# Mutating a nanobody against a bacterial cyclic nucleotide-binding domain-containing protein

The target is a cyclic nucleotide-binding domain-containing protein from bacteria.

Target sequence: MKLQTSLDSQNLNSEKRPWGSFKEIYKNELINVKVIKVNPKSKLSLQSHKKREEHWIIEQGYARVTLNKEKIYLEKGQQVHIPQGAIHRLENTHHTDQLVVIEIQQGSYFGEDDITRYEDDYNRA

Starting nanobody, numbered sequentially along the chain: QVQLQESGGGLVQAGGSLRLSCAASGTIFSRNSMGWYRQAPGKEREFVAAISRSGYTYYADSVKGRFTISRDNAKNTVYLQMNSLKPEDTAVYYCAVLRAIAITSSRVDYWGQGTQVTVSS

This is the structural model for those sequences.
């Protein structure tokens, strides 16, 4: 297996979003690792993606996670696996505390055009 | 090794109260969410209540306002106070260590042995 630096060749991205922000901290052809920050009372789109799975580890705060038909409540140190193709959403239901999640994406493709959005408070569907 | 010991079950008249206790052994209690599930004869095991490590509580709709979950980390014990009991609350009640709080039992790491609660009409 050949190691490939992701810092020089893959351009680590950082974006502000209406719900918070994300920052890519490591990326290669097999894995993409992000820090996701979610503002109080904010949520990401309800979405799925066909070419990757994700692992979410709660670093700070409290999360409500939709996974298919299940609601899961997580706090610091807990985690959830998002299987490839699963419908999911990350939500911060707290009024004042920020939510920080380490997201590990694994799969064949990490582009935004693999995302199907079903509900989006910010009209990106 | 995780051991969960439920107590406090029994026979009670409708409208009565019971308090269930679940003592944990080992070192996992204070670091985990805890919950109660129940199973009536011929039915699937269902969520009743859960309490997170930080003290947030979650309840099934059928028990909201009647049941209260609490935890005492010094005693490694979770409690379920059951008030205004109904015959449909009759079930074996199981204490659980939760990987995450969810309605399904898919997030349960360890189960207790169960304690019978019987509510007569």
């Amino acid at each position: 297996m050949k190691l490939q630096t992701s810092l020089d060749s893959q351009n680590l991205n950082s974006e502000k979003r209406p719900w918070g922000s994300f920052k890519e901290i490591y990326k290669n052809e097999l894995i993409n690792v992000k820090v996701i920050k979610v503002n109080p009372k904010s949520k990401l789109s309800l979405q799925s993606h066909k070419k990757r799975e994700e692992h979410w580890i709660i670093e700070q705060g409290y999360a409500r996670v939709t996974l298919n038909k299940e609601k899961i409540y997580l706090e610091k140190g807990q985690q959830v696996h998002i299987p490839q193709g699963a419908i999911h959403r990350l939500e911060n239901t707290h009024h004042t505390d920020q939510l920080v999640v380490i997201e590990i994406q694994q799969g064949s493709y990490f582009g935004e055009d693999d995302i199907t959005r079903y509900e989006d408070d910010y009209n990106r569907a | 090794q995780v051991q969960l010991q439920e107590s406090g079950g029994g026979l009670v008249q409708a409208g009565g109260s019971l308090r269930l206790s679940c003592a944990a052994s080992g070192t996992i209690f204070s670091r985990n969410s805890m919950g109660w599930y129940r199973q009536a004869p011929g039915k699937e095991r269902e969520f009743v209540a859960a309490i997170s490590r930080s003290g947030y509580t979650y309840y099934a709709d059928s028990v909201k306002g009647r049941f209260t979950i609490s935890r005492d980390n010094a005693k490694n014990t979770v409690y379920l106070q059951m008030n205004s009991l109904k015959p449909e609350d009759t079930a074996v009640y199981y204490c659980a260590v939760l990987r995450a709080i969810a309605i399904t039992s898919s997030r349960v790491d360890y189960w207790g042995q169960g304690t019978q609660v019987t509510v007569s009409s």

Every structure and binding outcome here comes from a computed prediction, not a measurement.

## Y to F at position 58

The nanobody's Y58, in CDR2, rests against target Y73. With phenylalanine there, the mutant ranks level with the starting design, which remains the current lead. F58 keeps the packing, so the hydroxyl appears dispensable, although binder Y56 loses its hydrogen bond to target H94.

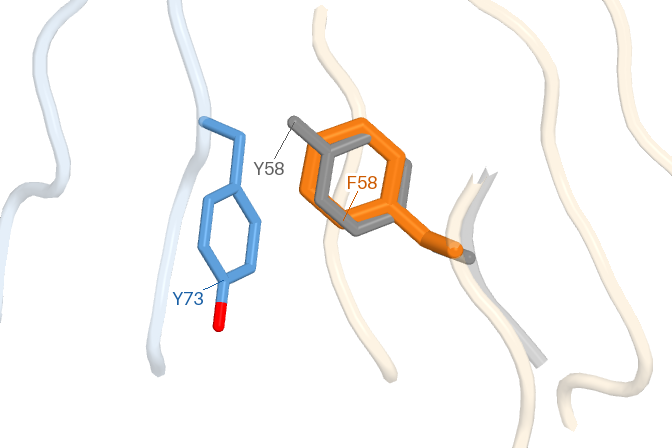
Y to F at position 58 beside target Y73, with the old side chain gray, the new one orange and target residues blue. The close-ups each come from a single predicted structure, whose polar contacts are dashed; the text goes by what most predictions agree on, which may be fewer bonds.

## S to E at position 52, Y to F at position 56

In CDR2, S52 hydrogen-bonds to target E75, while Y56 lies against target Y62 and H94 and hydrogen-bonds to the latter. Predicted affinity decreases, and the mutant has no reliable pose. Repulsion between E52 and target E75 is plausible, but the missing tyrosine hydroxyl could contribute.

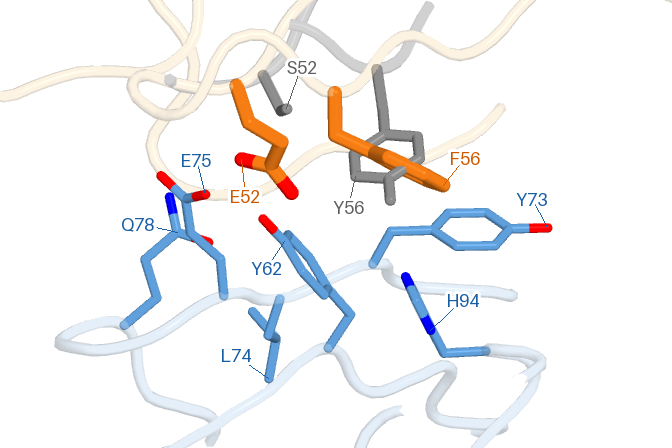
S to E at position 52 and Y to F at position 56, with target residues including Y62, E75 and H94.

## S to K at position 106

S106, in CDR3, hydrogen-bonds to target E70. Lysine leaves the ranking essentially unchanged. Despite its complementary charge, K106 finds no lasting partner, and binder A102 and T104 lose their contacts with E70.

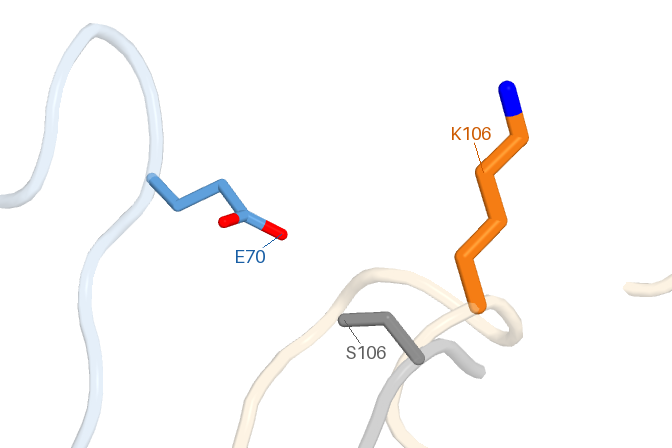
S to K at position 106, with target E70.

## I to Y at position 101

I101, in CDR3, packs against target Y73, and their backbones share a hydrogen bond. The tyrosine mutant scores far below the current lead and cannot be placed with confidence. Backbone pairing holds this position close to a target strand, probably leaving too little room for a ring.

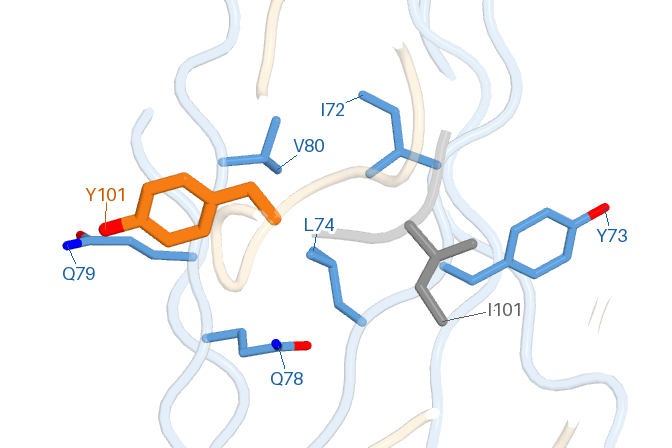
I to Y at position 101, overlaid on the earlier design's pose, with target residues including I72, Y73 and V80.

## Y to L at position 56, L to K at position 98

Y56 contacts target Y62 and H94, whereas L98, in CDR3, has no consistent target contact. Predicted affinity decreases sharply, and no dependable pose emerges. Losing the aromatic ring may hurt, or the new charge may disturb CDR3; this mutant cannot distinguish the two.

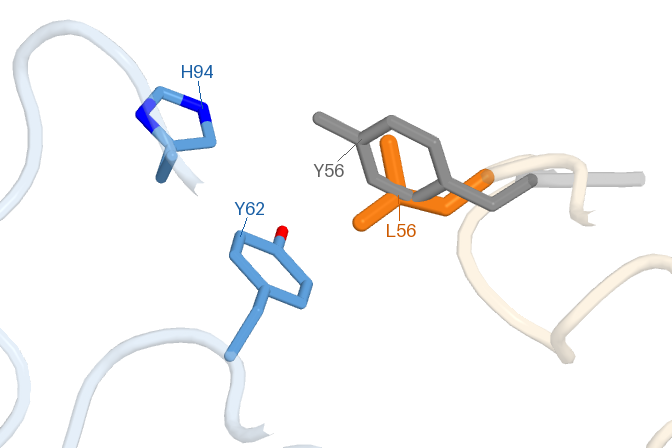
Y to L at position 56, with target Y62 and H94.

## S to G at position 52, S to T at position 54

Both CDR2 serines hydrogen-bond to target E75, with S54 also using its backbone. The mutant ranks about even with the current lead and is set aside. G52 only grazes E75, and the backbone bond from position 54 disappears, as does the bond from binder Y56 to target H94. T54 hydrogen-bonds to target Y62 and E75, which may offset those losses.

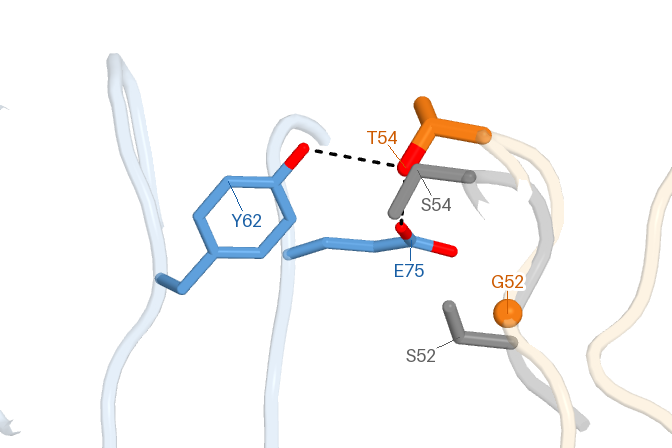
S to T at position 54 and S to G at position 52, with target Y62 and E75.

## S to R at position 106

Arginine replaces the serine that hydrogen-bonds to target E70. Predicted affinity holds steady. R106 makes no stable target contact, binder A102 comes away from E70, and binder Y56 loses its bond to target H94. As with lysine, a positive charge near an acid does not guarantee a salt bridge.

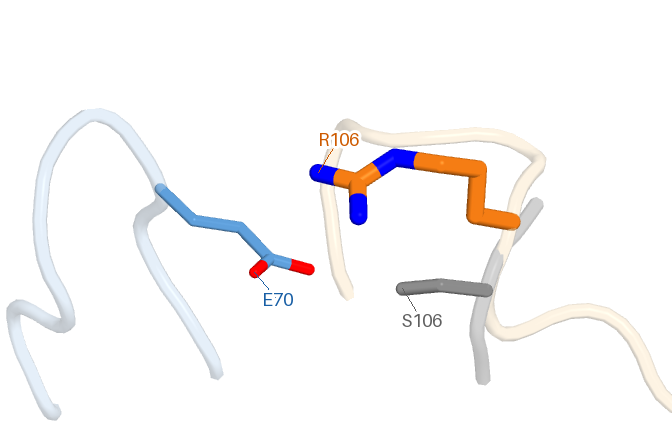
S to R at position 106, with target E70.

## S to L at position 33, R to F at position 53

S33, in CDR1, just brushes target Q78. R53, in CDR2, forms a salt bridge and a backbone hydrogen bond with target E75, and also bonds to the backbone of target K76. The mutant ranks far lower, with its placement uncertain. Phenylalanine cannot reproduce arginine's polar side-chain contacts, a likely cost, though leucine could also crowd the interface.

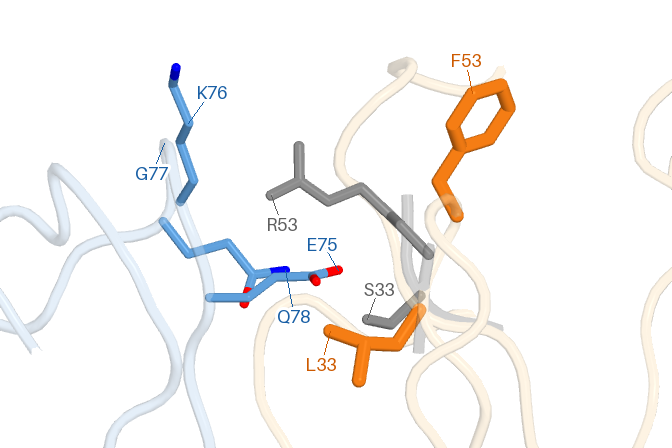
R to F at position 53 and S to L at position 33, with target E75 through Q78.

## I to T at position 103

I103, in CDR3, makes only glancing contact with target K71. With threonine, predicted affinity increases greatly, and this mutant becomes the current lead.

T103 packs against K71, pairs with it backbone to backbone, and hydrogen-bonds to that backbone through its side chain. Binder T104 also gains packing against target E70. Threonine keeps isoleucine's strand-friendly branching but is smaller and carries a hydroxyl, which probably lets the loop settle along the polar edge of the target strand.

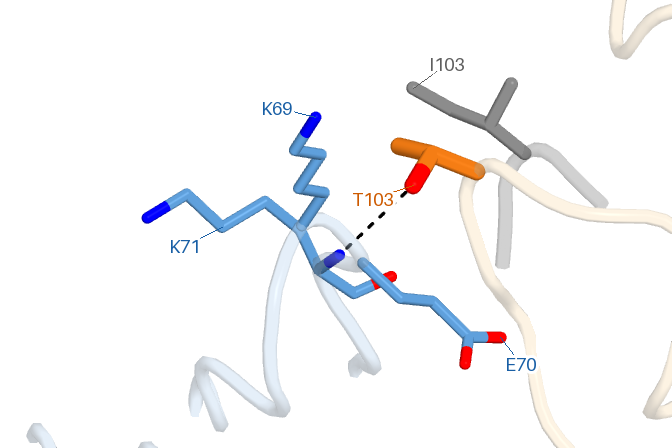
I to T at position 103, with target K69, E70 and K71.

## S to G at position 54, I to K at position 101

In the new lead, S54 hydrogen-bonds to target E75, and I101 still pairs with and packs against target Y73. This mutant scores far below it and has no trustworthy pose. Glycine removes a hydroxyl and lysine puts a charge at a packing position, so either could be responsible.

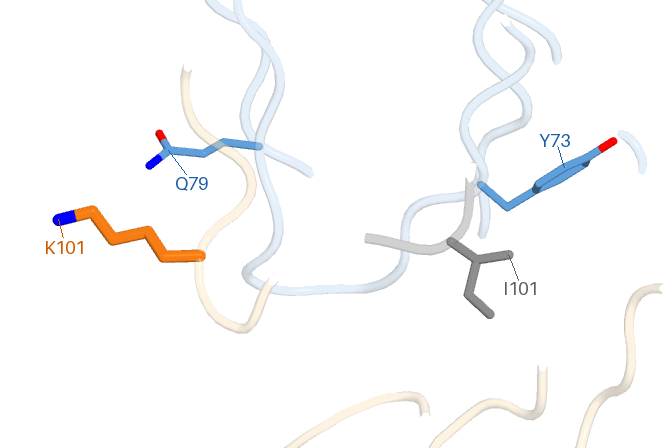
I to K at position 101, overlaid on the earlier design's pose, with target Y73 and Q79.

## I to F at position 101, R to D at position 107

I101 sits against target Y73, while R107, also in CDR3, forms a salt bridge with target E70 and leans on target I72. A large decrease in predicted affinity follows, and the binding mode is unresolved. The ring may be too bulky, as suspected for tyrosine, and aspartate would be expected to repel E70.

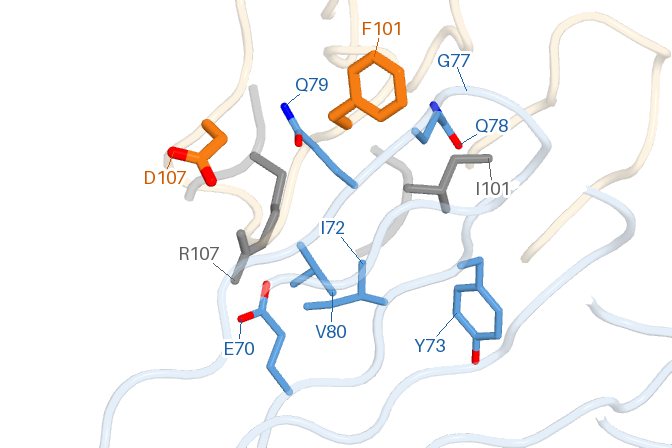
I to F at position 101 and R to D at position 107, overlaid on the earlier design's pose, with target residues including E70, I72 and Y73.

## S to G at position 52

This time S52, a hydrogen-bond partner of target E75, changes alone. The mutant ranks lower. G52 hardly reaches E75, and a new bond from binder S54 to target Y62 apparently fails to compensate. Glycine was tolerated earlier alongside T54, which may have cushioned the loss, though that comparison also preceded T103.

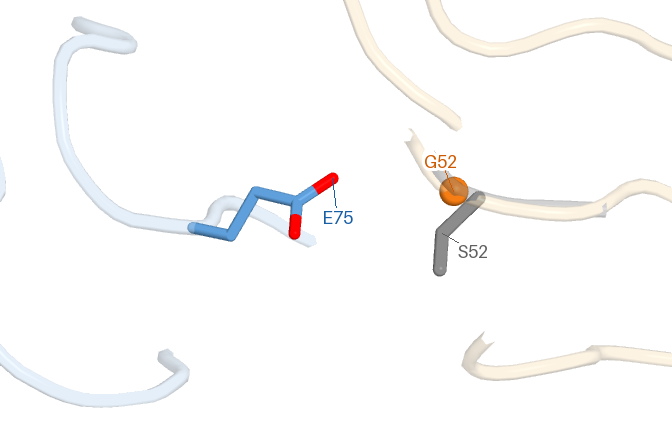
S to G at position 52, with target E75.

## T to I at position 103, T to S at position 104

T103 grips the backbone of target K71, and T104 both hydrogen-bonds to and packs against target E70. Predicted affinity decreases steeply. S104 preserves the contacts with E70, but the restored I103 scarcely meets K71. The reversal at position 103 is the likelier cause, given its large effect on its own.

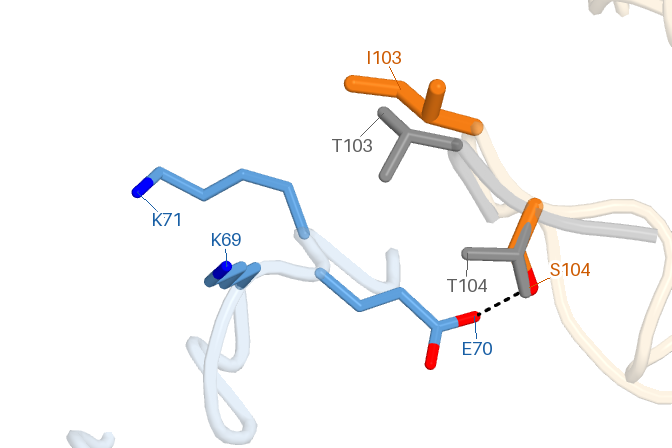
T to I at position 103 and T to S at position 104, with target K69, E70 and K71.

## Y to R at position 56, I to V at position 101

Y56 now rests on target Y62, and I101 holds its place against target Y73. The mutant scores above the current lead and replaces it, adding both mutations to T103.

R56 still packs against Y62, and V101 retains the backbone pairing and packing with Y73, so the contacts do not explain the gain. Valine may fit more comfortably, or arginine may suit the acidic surface around target E75. Neither mutation can be credited alone.

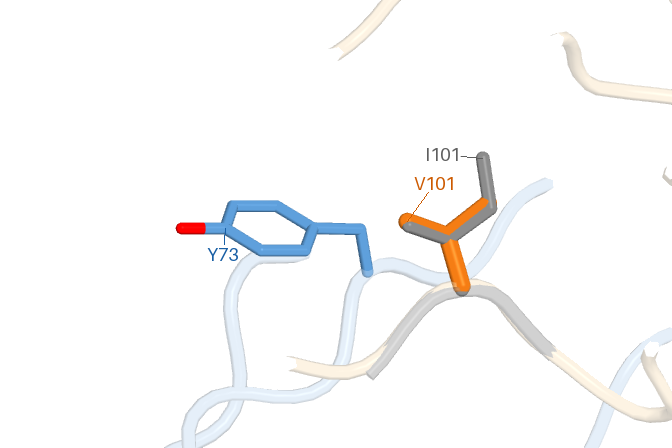
I to V at position 101, with target Y73.

## S to E at position 52, R to K at position 56

S52 hydrogen-bonds to target E75, and R56 lies along target Y62. With both changed, the design ranks lower. K56 keeps the Y62 contact, while E52 presses against the similarly charged E75. Repulsion is the likely problem, even though binder R53 gains a salt bridge to E75, but a cost from lysine cannot be excluded.

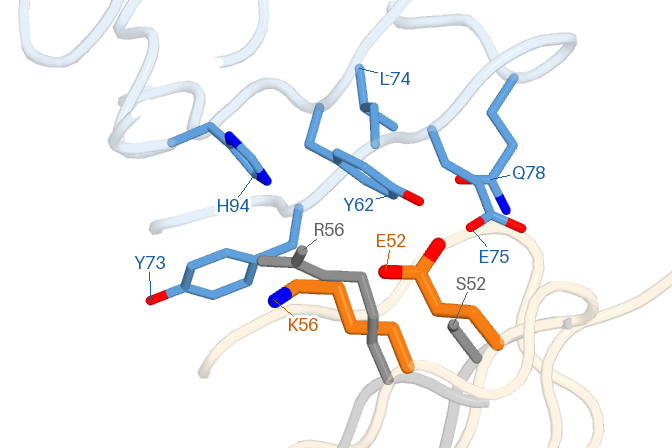
S to E at position 52 and R to K at position 56, with target residues including Y62, E75 and H94.

## T to S at position 104

T104 meets target E70 through packing and a hydrogen bond. Serine makes little difference to predicted affinity, so the current lead keeps threonine. S104 retains only the packing, and binder A102 and S106 lose their contacts with E70, while binder R107 gains packing there. These contacts seem adaptable, which supports blaming position 103 for the earlier drop when both positions changed.

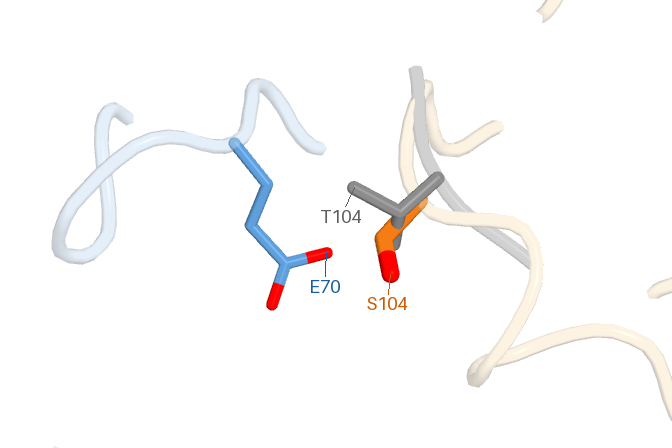
T to S at position 104, with target E70.

## R to S at position 31, A to S at position 102

R31, in CDR1, has no persistent target contact, and A102, in CDR3, nestles against target E70 and I72. Predicted affinity increases, and both mutations join the current lead.

S102 hydrogen-bonds to target E70 and the backbone of target K71, while S31 also lacks a steady partner. A small hydroxyl-bearing side chain along the strand edge is an appealing explanation, although an indirect contribution from position 31 remains possible.

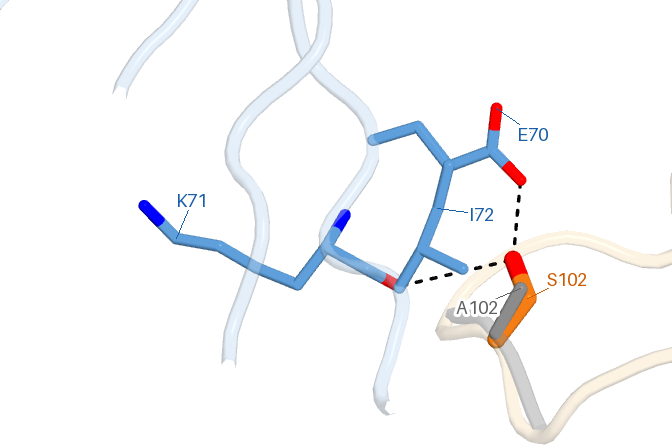
A to S at position 102, with target E70, K71 and I72.

## R to K at position 56, V to E at position 101

R56 packs against target Y62, and V101 is paired with target Y73. The mutant ranks far below the current lead, without a convincing pose. Because an earlier mutant with K56 kept its place on the target, suspicion falls on glutamate, whose charge probably suits this packing position poorly.

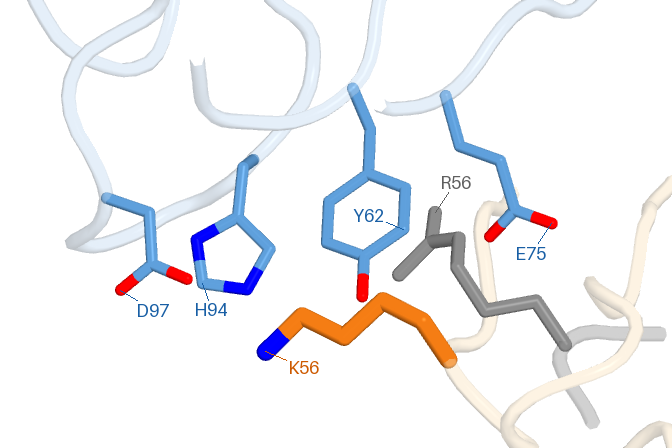
R to K at position 56, with target Y62, E75, H94 and D97.

## The final design

The best design carries R to S at position 31, Y to R at position 56, I to V at position 101, A to S at position 102 and I to T at position 103. It ranks far higher than the starting nanobody, and its interface is predicted with confidence.

Final sequence: QVQLQESGGGLVQAGGSLRLSCAASGTIFSSNSMGWYRQAPGKEREFVAAISRSGRTYYADSVKGRFTISRDNAKNTVYLQMNSLKPEDTAVYYCAVLRAVSTTSSRVDYWGQGTQVTVSS

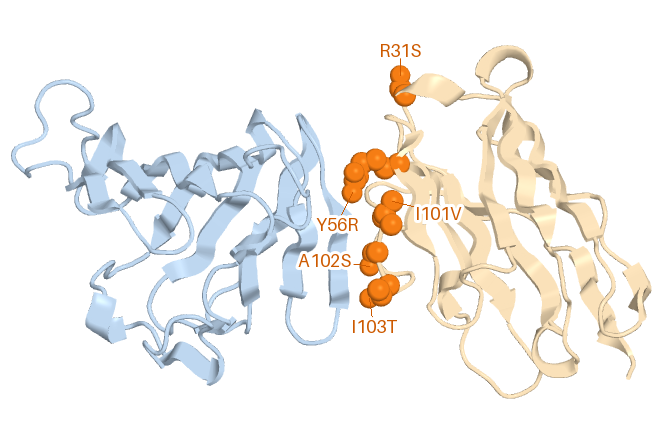
The final complex, with the target pale blue, the binder pale orange and the side chains that differ from the start as orange spheres.

## What this target wants from a binder

The predictions favor a CDR3 that runs along the target strand from E70 to Y73, with binder positions 101 and 103 pairing with its backbone. Position 101 suits a compact, branched hydrophobic residue such as valine or isoleucine. Small hydroxyl-bearing residues suit the next positions: threonine at 103 has the clearest support, and serine at 102 was part of a paired gain. Binder T104, S106 and R107 surround target E70, though positions 104 and 106 tolerate the substitutions tried, and the backbone of binder R99 holds target Q78.

In CDR2, the predictions favor small hydrogen-bond donors at 52 and 54 facing target E75, with binder R53 reaching the backbone of target K76. Arginine or tyrosine at 56 can cover target Y62, and tyrosine or phenylalanine at 58 can cover target Y73.

They disfavor isoleucine at 103, tyrosine at 101 and glycine alone at 52. On the less certain evidence of paired mutations, they also argue against phenylalanine or a charge at 101, acidic residues at 52 or 107 beside the target's glutamates, and replacing binder R53 with a hydrophobic ring.